The target is a TonB C-terminal domain-containing protein from an unclassified Sphingomonas.

Target sequence, possibly a single domain: MICSMIAPALLAAACAELPPQPVTAGVRLHHWTRTGPLRLRADKVVEDSRCPMNARCIHAGRAIVRVTIRDGRKPRSLDLTLGEPARVGGWTVTLVAVSPEKMAGQQRPPAPYRFAFQVSR

Starting nanobody, numbered sequentially rather than by an antibody scheme: QVQLVESGGGLVQAEGSLRLSCLVSGDVTGIIYLGWYRQAPGKQREFVARIYRFGVTEYADSVRGRFTISKDNSKKTLYLQMGSLQPEDTAVYYCRLQARGDYWGQGTQVTVSS

Here is the predicted structure of the unmutated complex.
């Protein structure tokens, strides 16, 4: 969605918009990505207590990821819990997926973590 | 109260197609994603495909390009369209709903003959 190439005399028609409120998937630890107007970097998996896919659990557990978010000048660090929206600088940021699935009986994940984020107003 | 019921499995020849369905019943809050997983005899359960609440999809490498996950919110039904089936796709396929709780269906058998 690209409106930013409008000539200066028509800046009022720059529709910063309408990119849909995007979901960015496949995001790796320590890599910056852009999701809508924000740049995000997943810094650390603070907790991964999700029920392993080869086990039965009473509770689903949770995944908590520390991220750095930049929407302008000063970066902010916060912890995002899978499925829980968080407010940052006039935006709502949600960690919407964490892969790979947990597997009981494994000391390390079978693949590097990947994340999906959504940013909305 | 939440129940997931898979259907649509069966015996099919290699290169054939099947469509799996998963009906979600009960009140569910906080849905994060719905997904399909499979388990062949003697193997660990593996991820097949998932669709997030916001419409993003992910697929295991082994099925990308052959399987398509979709959902119909009005019917509370998750689908897996499986094409170009091969004998190694033989497994019990399970539907999963990840929300505040973690819910699994009972599974449906898919058998692909050569």
């Amino acid at each position: 969605m690209i409106c930013s190439m409008i000539a200066p005399a028509l800046l009022a028609a720059a529709c910063a918009e309408l990119p849909p409120q995007p979901v960015t998937a496949g995001v790796r630890l320590h890599h910056w990505t852009r999701t809508g107007p924000l740049r995000l970097r997943a810094d650390k998996v603070v907790e991964d207590s999700r029920c392993p896919m080869n086990a039965r659990c009473i509770h689903a557990g949770r995944a908590i990821v520390r991220v750095t978010i930049r929407d302008g000048r000063k970066p902010r660090s916060l912890d995002l819990t899978l499925g829980e929206p968080a407010r940052v600088g006039g935006w709502t940021v949600t960690l919407v997926a964490v892969s790979p699935e947990k597997m009981a009986g494994q000391q390390r994940p079978p693949a590097p973590y990947r994340f999906a984020f959504q940013v909305s107003r | 109260q939440v129940q997931l019921v898979e259907s649509g499995g069966g015996l099919v020849q290699a290169e054939g197609s099947l469509r799996l369905s998963c009906l979600v019943s009960g009140d569910v809050t906080g849905i994060i994603y719905l997904g399909w997983y499979r388990q062949a005899p003697g193997k660990q359960r593996e991820f097949v495909a998932r669709i997030y609440r916001f419409g993003v999809t992910e697929y295991a490498d082994s099925v990308r390009g052959r399987f398509t996950i979709s959902k119909d919110n009005s019917k509370k039904t998750l689908y897996l369209q499986m094409g170009s089936l091969q004998p190694e796709d033989t497994a019990v396929y399970y539907c999963r709903l990840q929300a505040r709780g973690d819910y699994w269906g009972q599974g449906t058998q898919v058998t692909v003959s050569s």

Every structure and binding effect we discuss is inferred by computation, not observed in an experiment.

## Trial 1: position 96

We begin with R to Y at position 96, in the binder's CDR3, and predicted binding is far weaker than for the parent sequence. R96 forms a salt bridge with the target's E101. With tyrosine there, no reliable pose emerges, plausibly because a neutral ring cannot replace that charge pairing. We keep arginine.

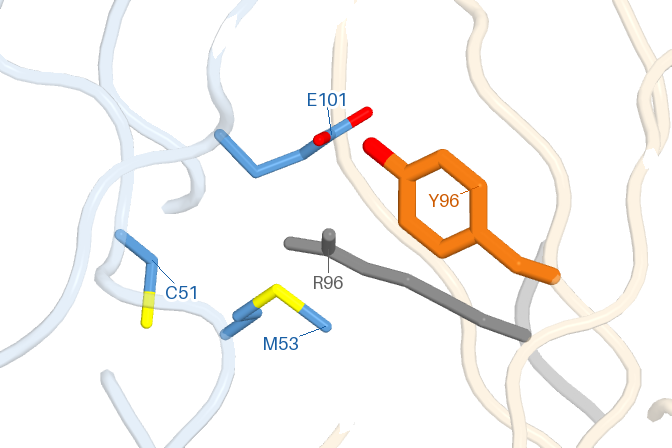
R to Y at position 96 beside target C51, M53 and E101, with the old side chain gray, the new one orange and target residues blue. Only one of the repeated predictions is pictured each time, with dashes for its possible hydrogen bonds; the text follows the consensus of the predictions, so the two can differ.

## Trial 2: position 101

Next comes G to Y at position 101, also in CDR3, and the predicted effect on binding is favorable. Glycine only grazes the target's A60, whereas tyrosine lays a ring against target I58 and H59. The pose also shifts, and binder Y52 gains a hydrogen bond to the backbone of target V98, so the ring's packing may be only part of the benefit. Y101 enters the parent sequence.

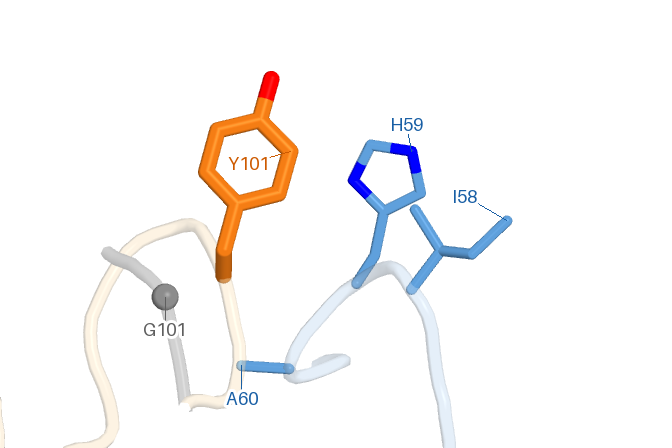
G to Y at position 101, with target I58, H59 and A60.

## Trial 3: position 96

Take R to V at position 96: the computed effect is strongly unfavorable. In this parent sequence, the arginine both pairs with target E101 and hydrogen-bonds to the backbone of target C51. A short, nonpolar valine can do neither, which may be why the complex has no convincing pose. Arginine stays.

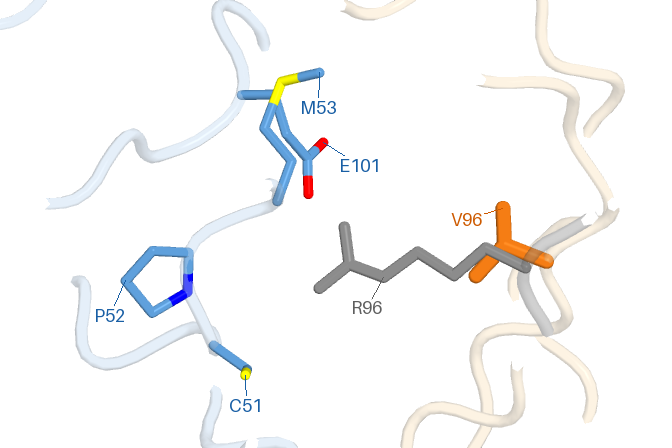
R to V at position 96, with target C51, P52, M53 and E101.

## Trial 4: position 102

With D to N at position 102, the binder's predicted hold on the target loosens sharply. This CDR3 aspartate rests against target C51 and A60. Asparagine is nearly the same shape without the charge, yet it yields no dependable pose. The contacts don't explain so large a drop, and we keep aspartate.

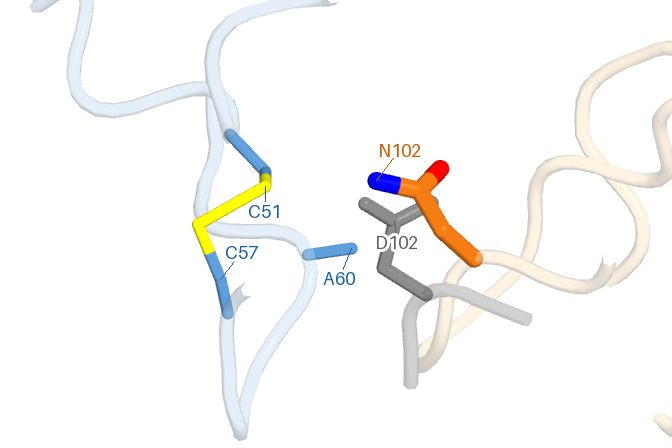
D to N at position 102, with target C51, C57 and A60.

## Trial 5: position 99

For A to M at position 99, modelled binding is much weaker than for the parent sequence. The CDR3 alanine just brushes target A60, and the methionine variant cannot be placed with confidence. Perhaps the longer side chain disturbs the loop's shape, though that is a guess. Alanine remains.

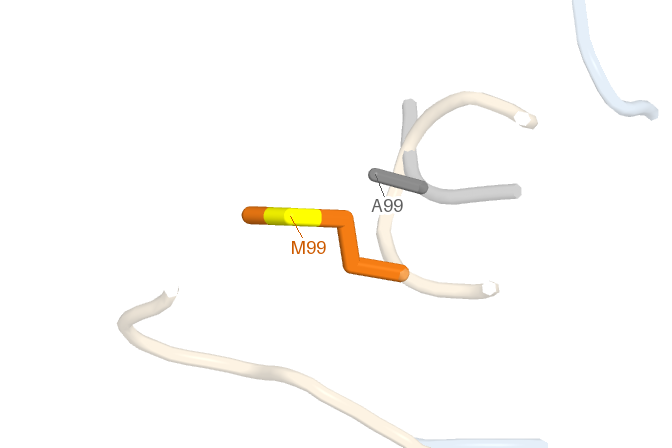
A to M at position 99, with no target residue near enough to be drawn.

## Trial 6: position 98

Now Q to T at position 98, in CDR3, where the predicted effect is strongly favorable. Glutamine packs against target A60, while threonine hardly reaches it. Elsewhere, binder V56 gains packing on target V96, and binder Y52 loses its hydrogen bond to target V98. Since direct contact shrinks, the benefit may be indirect, with a compact, branched residue helping the loop settle. We carry T98 forward.

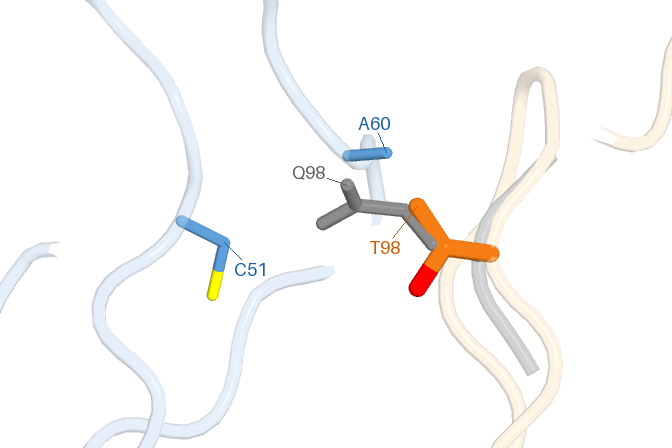
Q to T at position 98, with target C51 and A60.

## Trial 7: position 54

Moving to CDR2, F to Y at position 54 is computed to be very unfavorable for binding. Phenylalanine touches target Q21, V23, T94, V96 and Q118, and tyrosine keeps only the last three. Binder V56 also loses target V96, although binder Y52 regains its bond to target V98. The added hydroxyl probably fits poorly on this partly hydrophobic patch, so F54 stays.

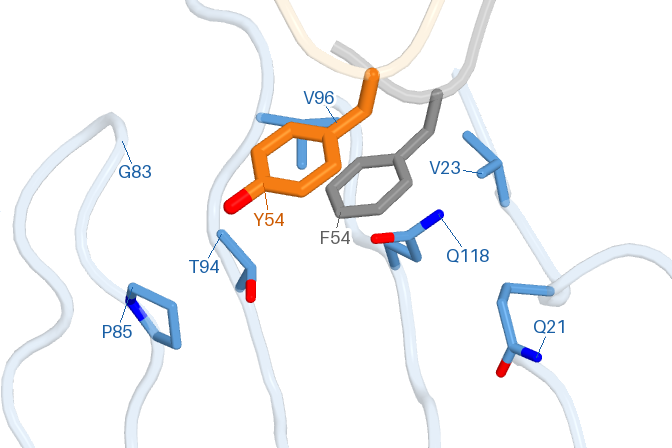
F to Y at position 54, with target residues including Q21, V23, T94, V96 and Q118.

## Trial 8: position 32

With I to L at position 32, in CDR1, the modelled grip loosens. Isoleucine packs against target L82, but leucine only skims L82 and G83. Again binder V56 leaves target V96 while binder Y52 bonds to target V98. The two side chains are equally large and similarly greasy, so the position of the branch seems to matter. We retain isoleucine.

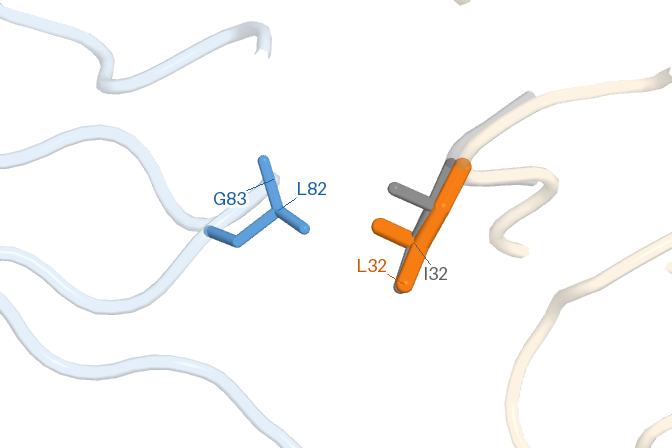
I to L at position 32, with target L82 and G83.

## Trial 9: position 52

For Y to S at position 52, in CDR2, predicted binding is about level with the parent sequence. Tyrosine covers target V96 and A97; serine scarcely meets V96, and binder V56 loses that residue too. But binder Y33 picks up target A97 and a hydrogen bond to the V98 backbone, and binder F47 packs against target E101. These gains may offset the missing ring. With no clear advantage, we keep tyrosine.

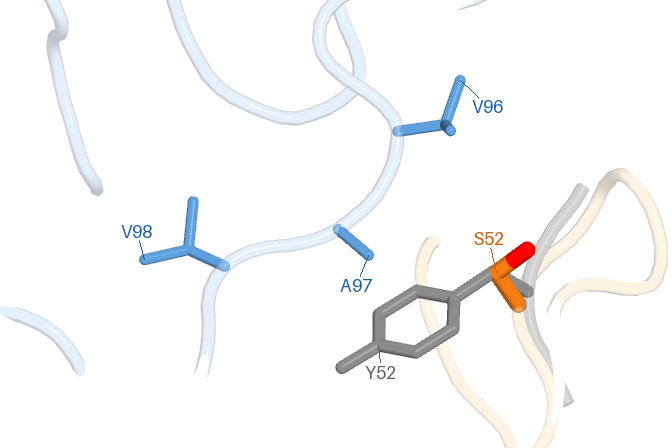
Y to S at position 52, with target V96, A97 and V98.

## Trial 10: position 96

We turn to R to Q at position 96, and the predicted effect is heavily unfavorable. Glutamine is polar and can donate hydrogen bonds, but it cannot make arginine's salt bridge with target E101, and no trustworthy pose results. Together with tyrosine and valine, this suggests that positive charge, perhaps with long reach, is what counts. R96 stays.

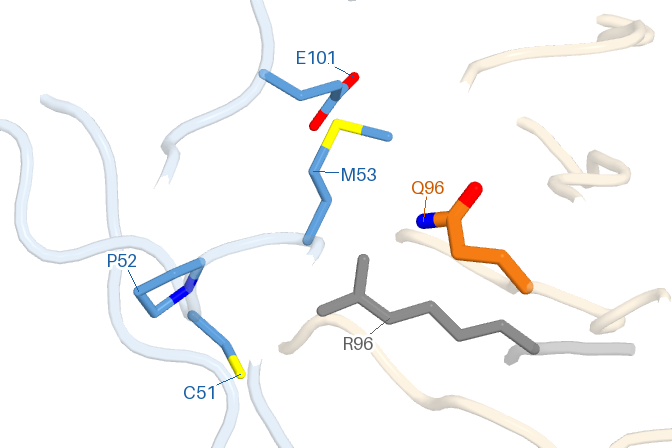
R to Q at position 96, with target C51, P52, M53 and E101.

## Trial 11: position 101

Consider the reversal, Y to G at position 101: computed binding suffers greatly. The ring's packing against target I58 and H59 gives way to glancing contact with those residues and A60. Binder D102 gains contact with target C51, apparently too little to compensate. This supports the ring's value with T98 present as well, and we keep it.

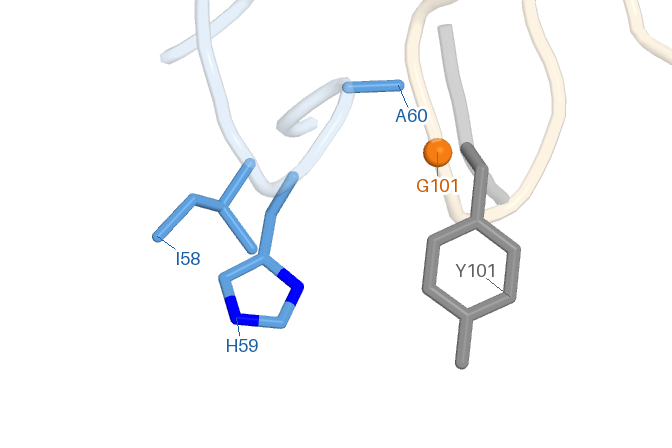
Y to G at position 101, with target I58, H59 and A60.

## Trial 12: position 100

With R to Y at position 100, in CDR3, the predicted hold slackens considerably. Both residues make a backbone-to-backbone hydrogen bond with target A60, and tyrosine adds packing against target H59. Over in CDR2, however, F54 loses target T94 and V56 loses target V96. The local gain may come at the expense of the wider fit, and arginine remains.

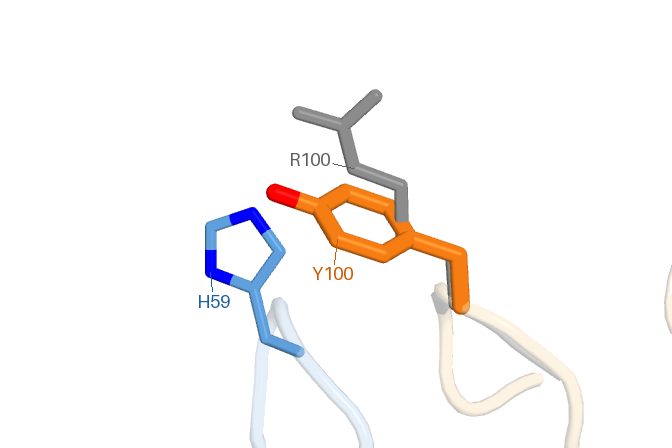
R to Y at position 100, with target H59.

## Trial 13: position 102

We revisit D to N at position 102, and binding is predicted to be stronger than for the parent sequence. Either residue rests on target A60, while binder F47 loses target M53 and binder Y101 loses target I58, so the contacts don't account for the gain. The parent sequence differs from that of trial 4 only by T98, which suggests that this mutation's effect depends on the rest of the loop. We adopt N102.

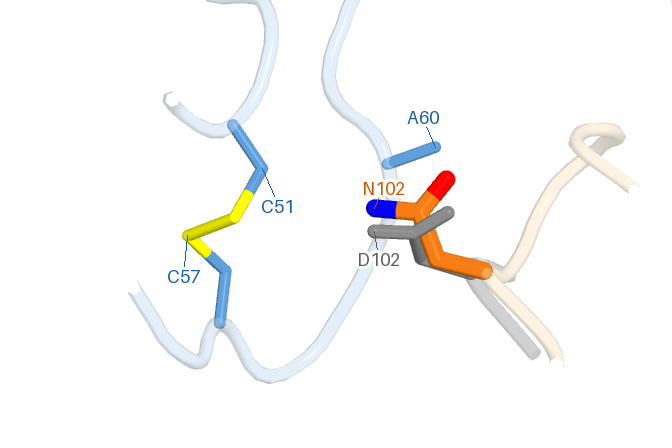
D to N at position 102, with target C51, C57 and A60.

## Trial 14: position 100

Next is R to T at position 100, whose modelled effect on binding is unfavorable. The backbone hydrogen bond with target A60 survives, and binder Y101 even recovers target I58. As with tyrosine, keeping that bond is not enough. Arginine's charge or flexibility may help in a way the contacts don't reveal, and we keep it.

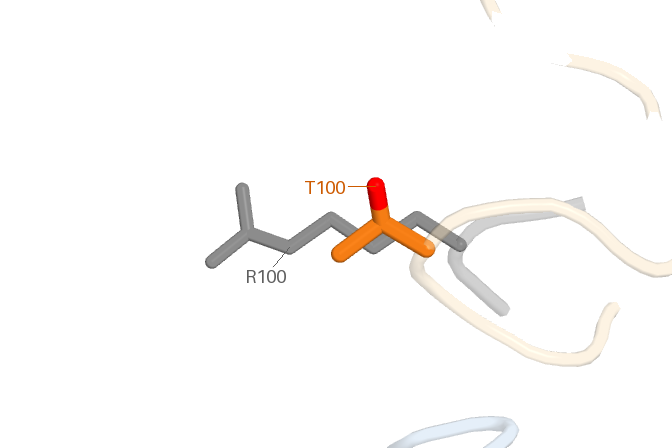
R to T at position 100, with no target residue close enough to appear.

## Trial 15: position 56

Back in CDR2, V to W at position 56 carries a large predicted penalty. Valine nestles against target V96 and A116, two small hydrophobic strand residues. Tryptophan gives no credible pose, most likely because its double ring is too bulky for that space. Valine stays.

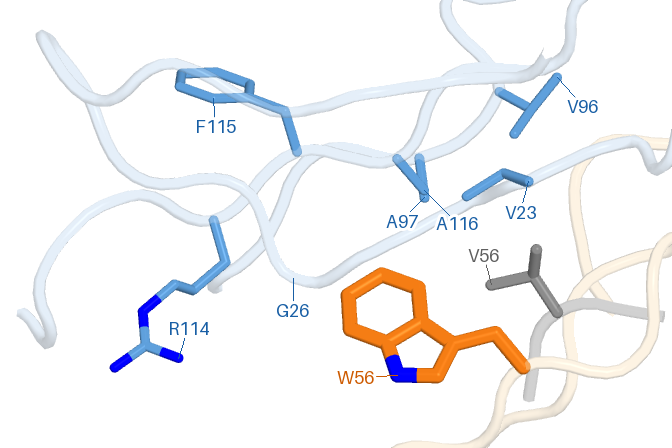
V to W at position 56, with target residues including V23, V96, A97 and A116.

## Trial 16: position 52

With Y to W at position 52, the computed hold becomes much looser. The ring moves from target V96 and A97 to L82, A97 and V98, and binder E58 gains a hydrogen bond to target S99. Meanwhile binder F54 loses target V23, and binder V56 trades target V96 and A116 for A25. Since serine is tolerated here, extra bulk displacing the neighbors is the likely problem. We keep Y52.

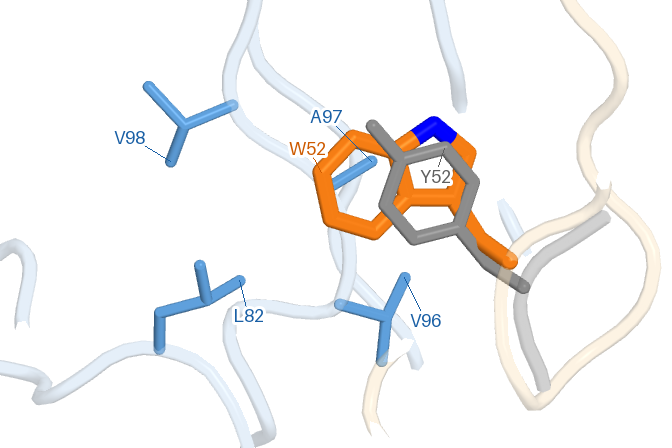
Y to W at position 52, with target L82, V96, A97 and V98.

## Trial 17: position 32

For I to E at position 32, predicted binding falls far below that of the parent sequence. Isoleucine's contact with target L82 is hydrophobic, and glutamate brings a charge that would be costly to bury there. That could explain why no reliable pose is found. Isoleucine remains.

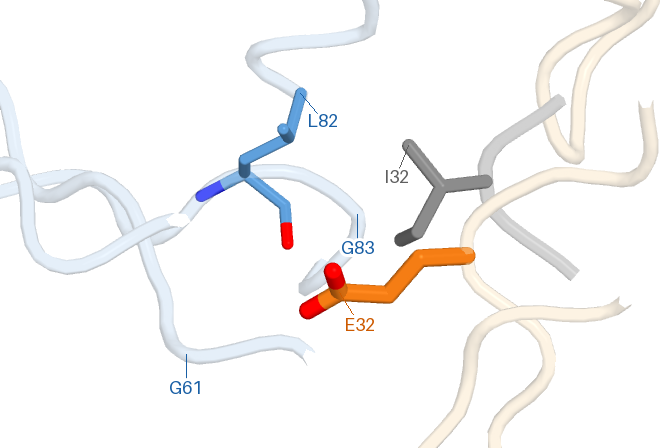
I to E at position 32, with target G61, L82 and G83.

## Trial 18: position 101

The mutation Y to H at position 101 has a strongly unfavorable predicted effect. Tyrosine leans on target H59, whereas histidine keeps no consistent contact with the target, and binder V56 loses target A116. A smaller, more polar ring seems unable to supply the same packing, so tyrosine stays.

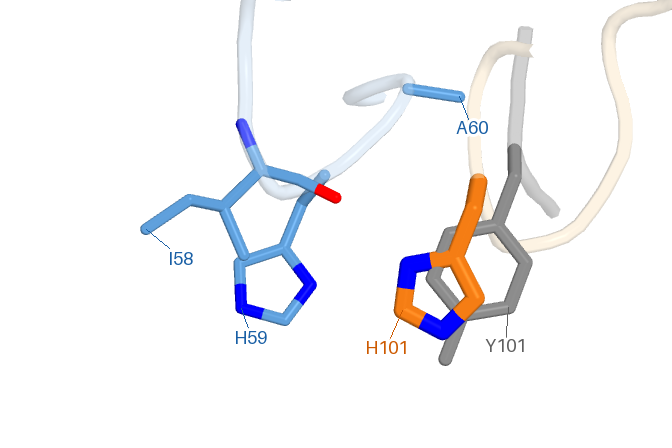
Y to H at position 101, with target I58, H59 and A60.

## The resulting design

The best design overall comes from trial 13 and carries three CDR3 mutations: Q to T at position 98, G to Y at position 101 and D to N at position 102. It is predicted to bind far better than the starting nanobody, with a confidently modelled interface.

Its sequence is: QVQLVESGGGLVQAEGSLRLSCLVSGDVTGIIYLGWYRQAPGKQREFVARIYRFGVTEYADSVRGRFTISKDNSKKTLYLQMGSLQPEDTAVYYCRLTARYNYWGQGTQVTVSS

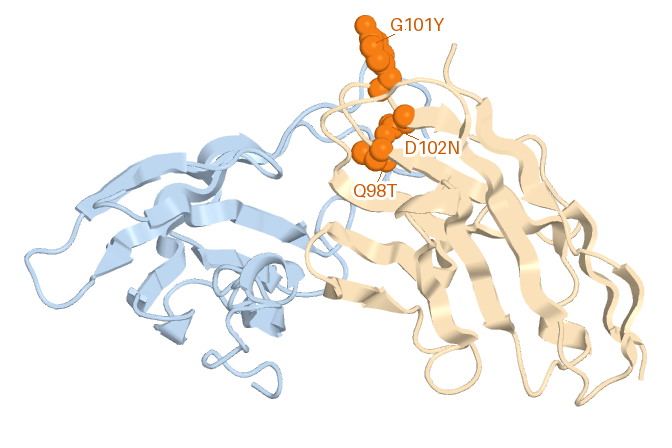
The whole final complex, with the target pale blue, the binder pale orange and side chains that differ from the start as orange spheres.

So what does this target want? On its strands, the predictions favor closely fitted packing from CDR2: phenylalanine at 54 against target V23, V96 and Q118, and a compact valine at 56 against target V96 and A116. Position 52 accepts tyrosine or serine. Nearby, target L82 is best served by isoleucine at binder position 32.

Around target E101, they favor positive charge and hydrogen bonding. In the final model, binder R50 supplies the salt bridge, and Y37 adds a hydrogen bond while packing on target M53, though neither is varied here. Binder R96 pairs with E101 in earlier models, and although that bridge is not among the final contacts, every replacement tried fares far worse.

Along the target loop at H59 and A60, they favor tyrosine at binder position 101, arginine at 100 with its backbone bonded to A60, small residues at 98 and 99, and asparagine at 102 once T98 is present.

The predictions argue against tryptophan at 52 or 56, an added hydroxyl at 54, leucine or a negative charge at 32, a neutral residue at 96 or 100, and a smaller side chain at 101.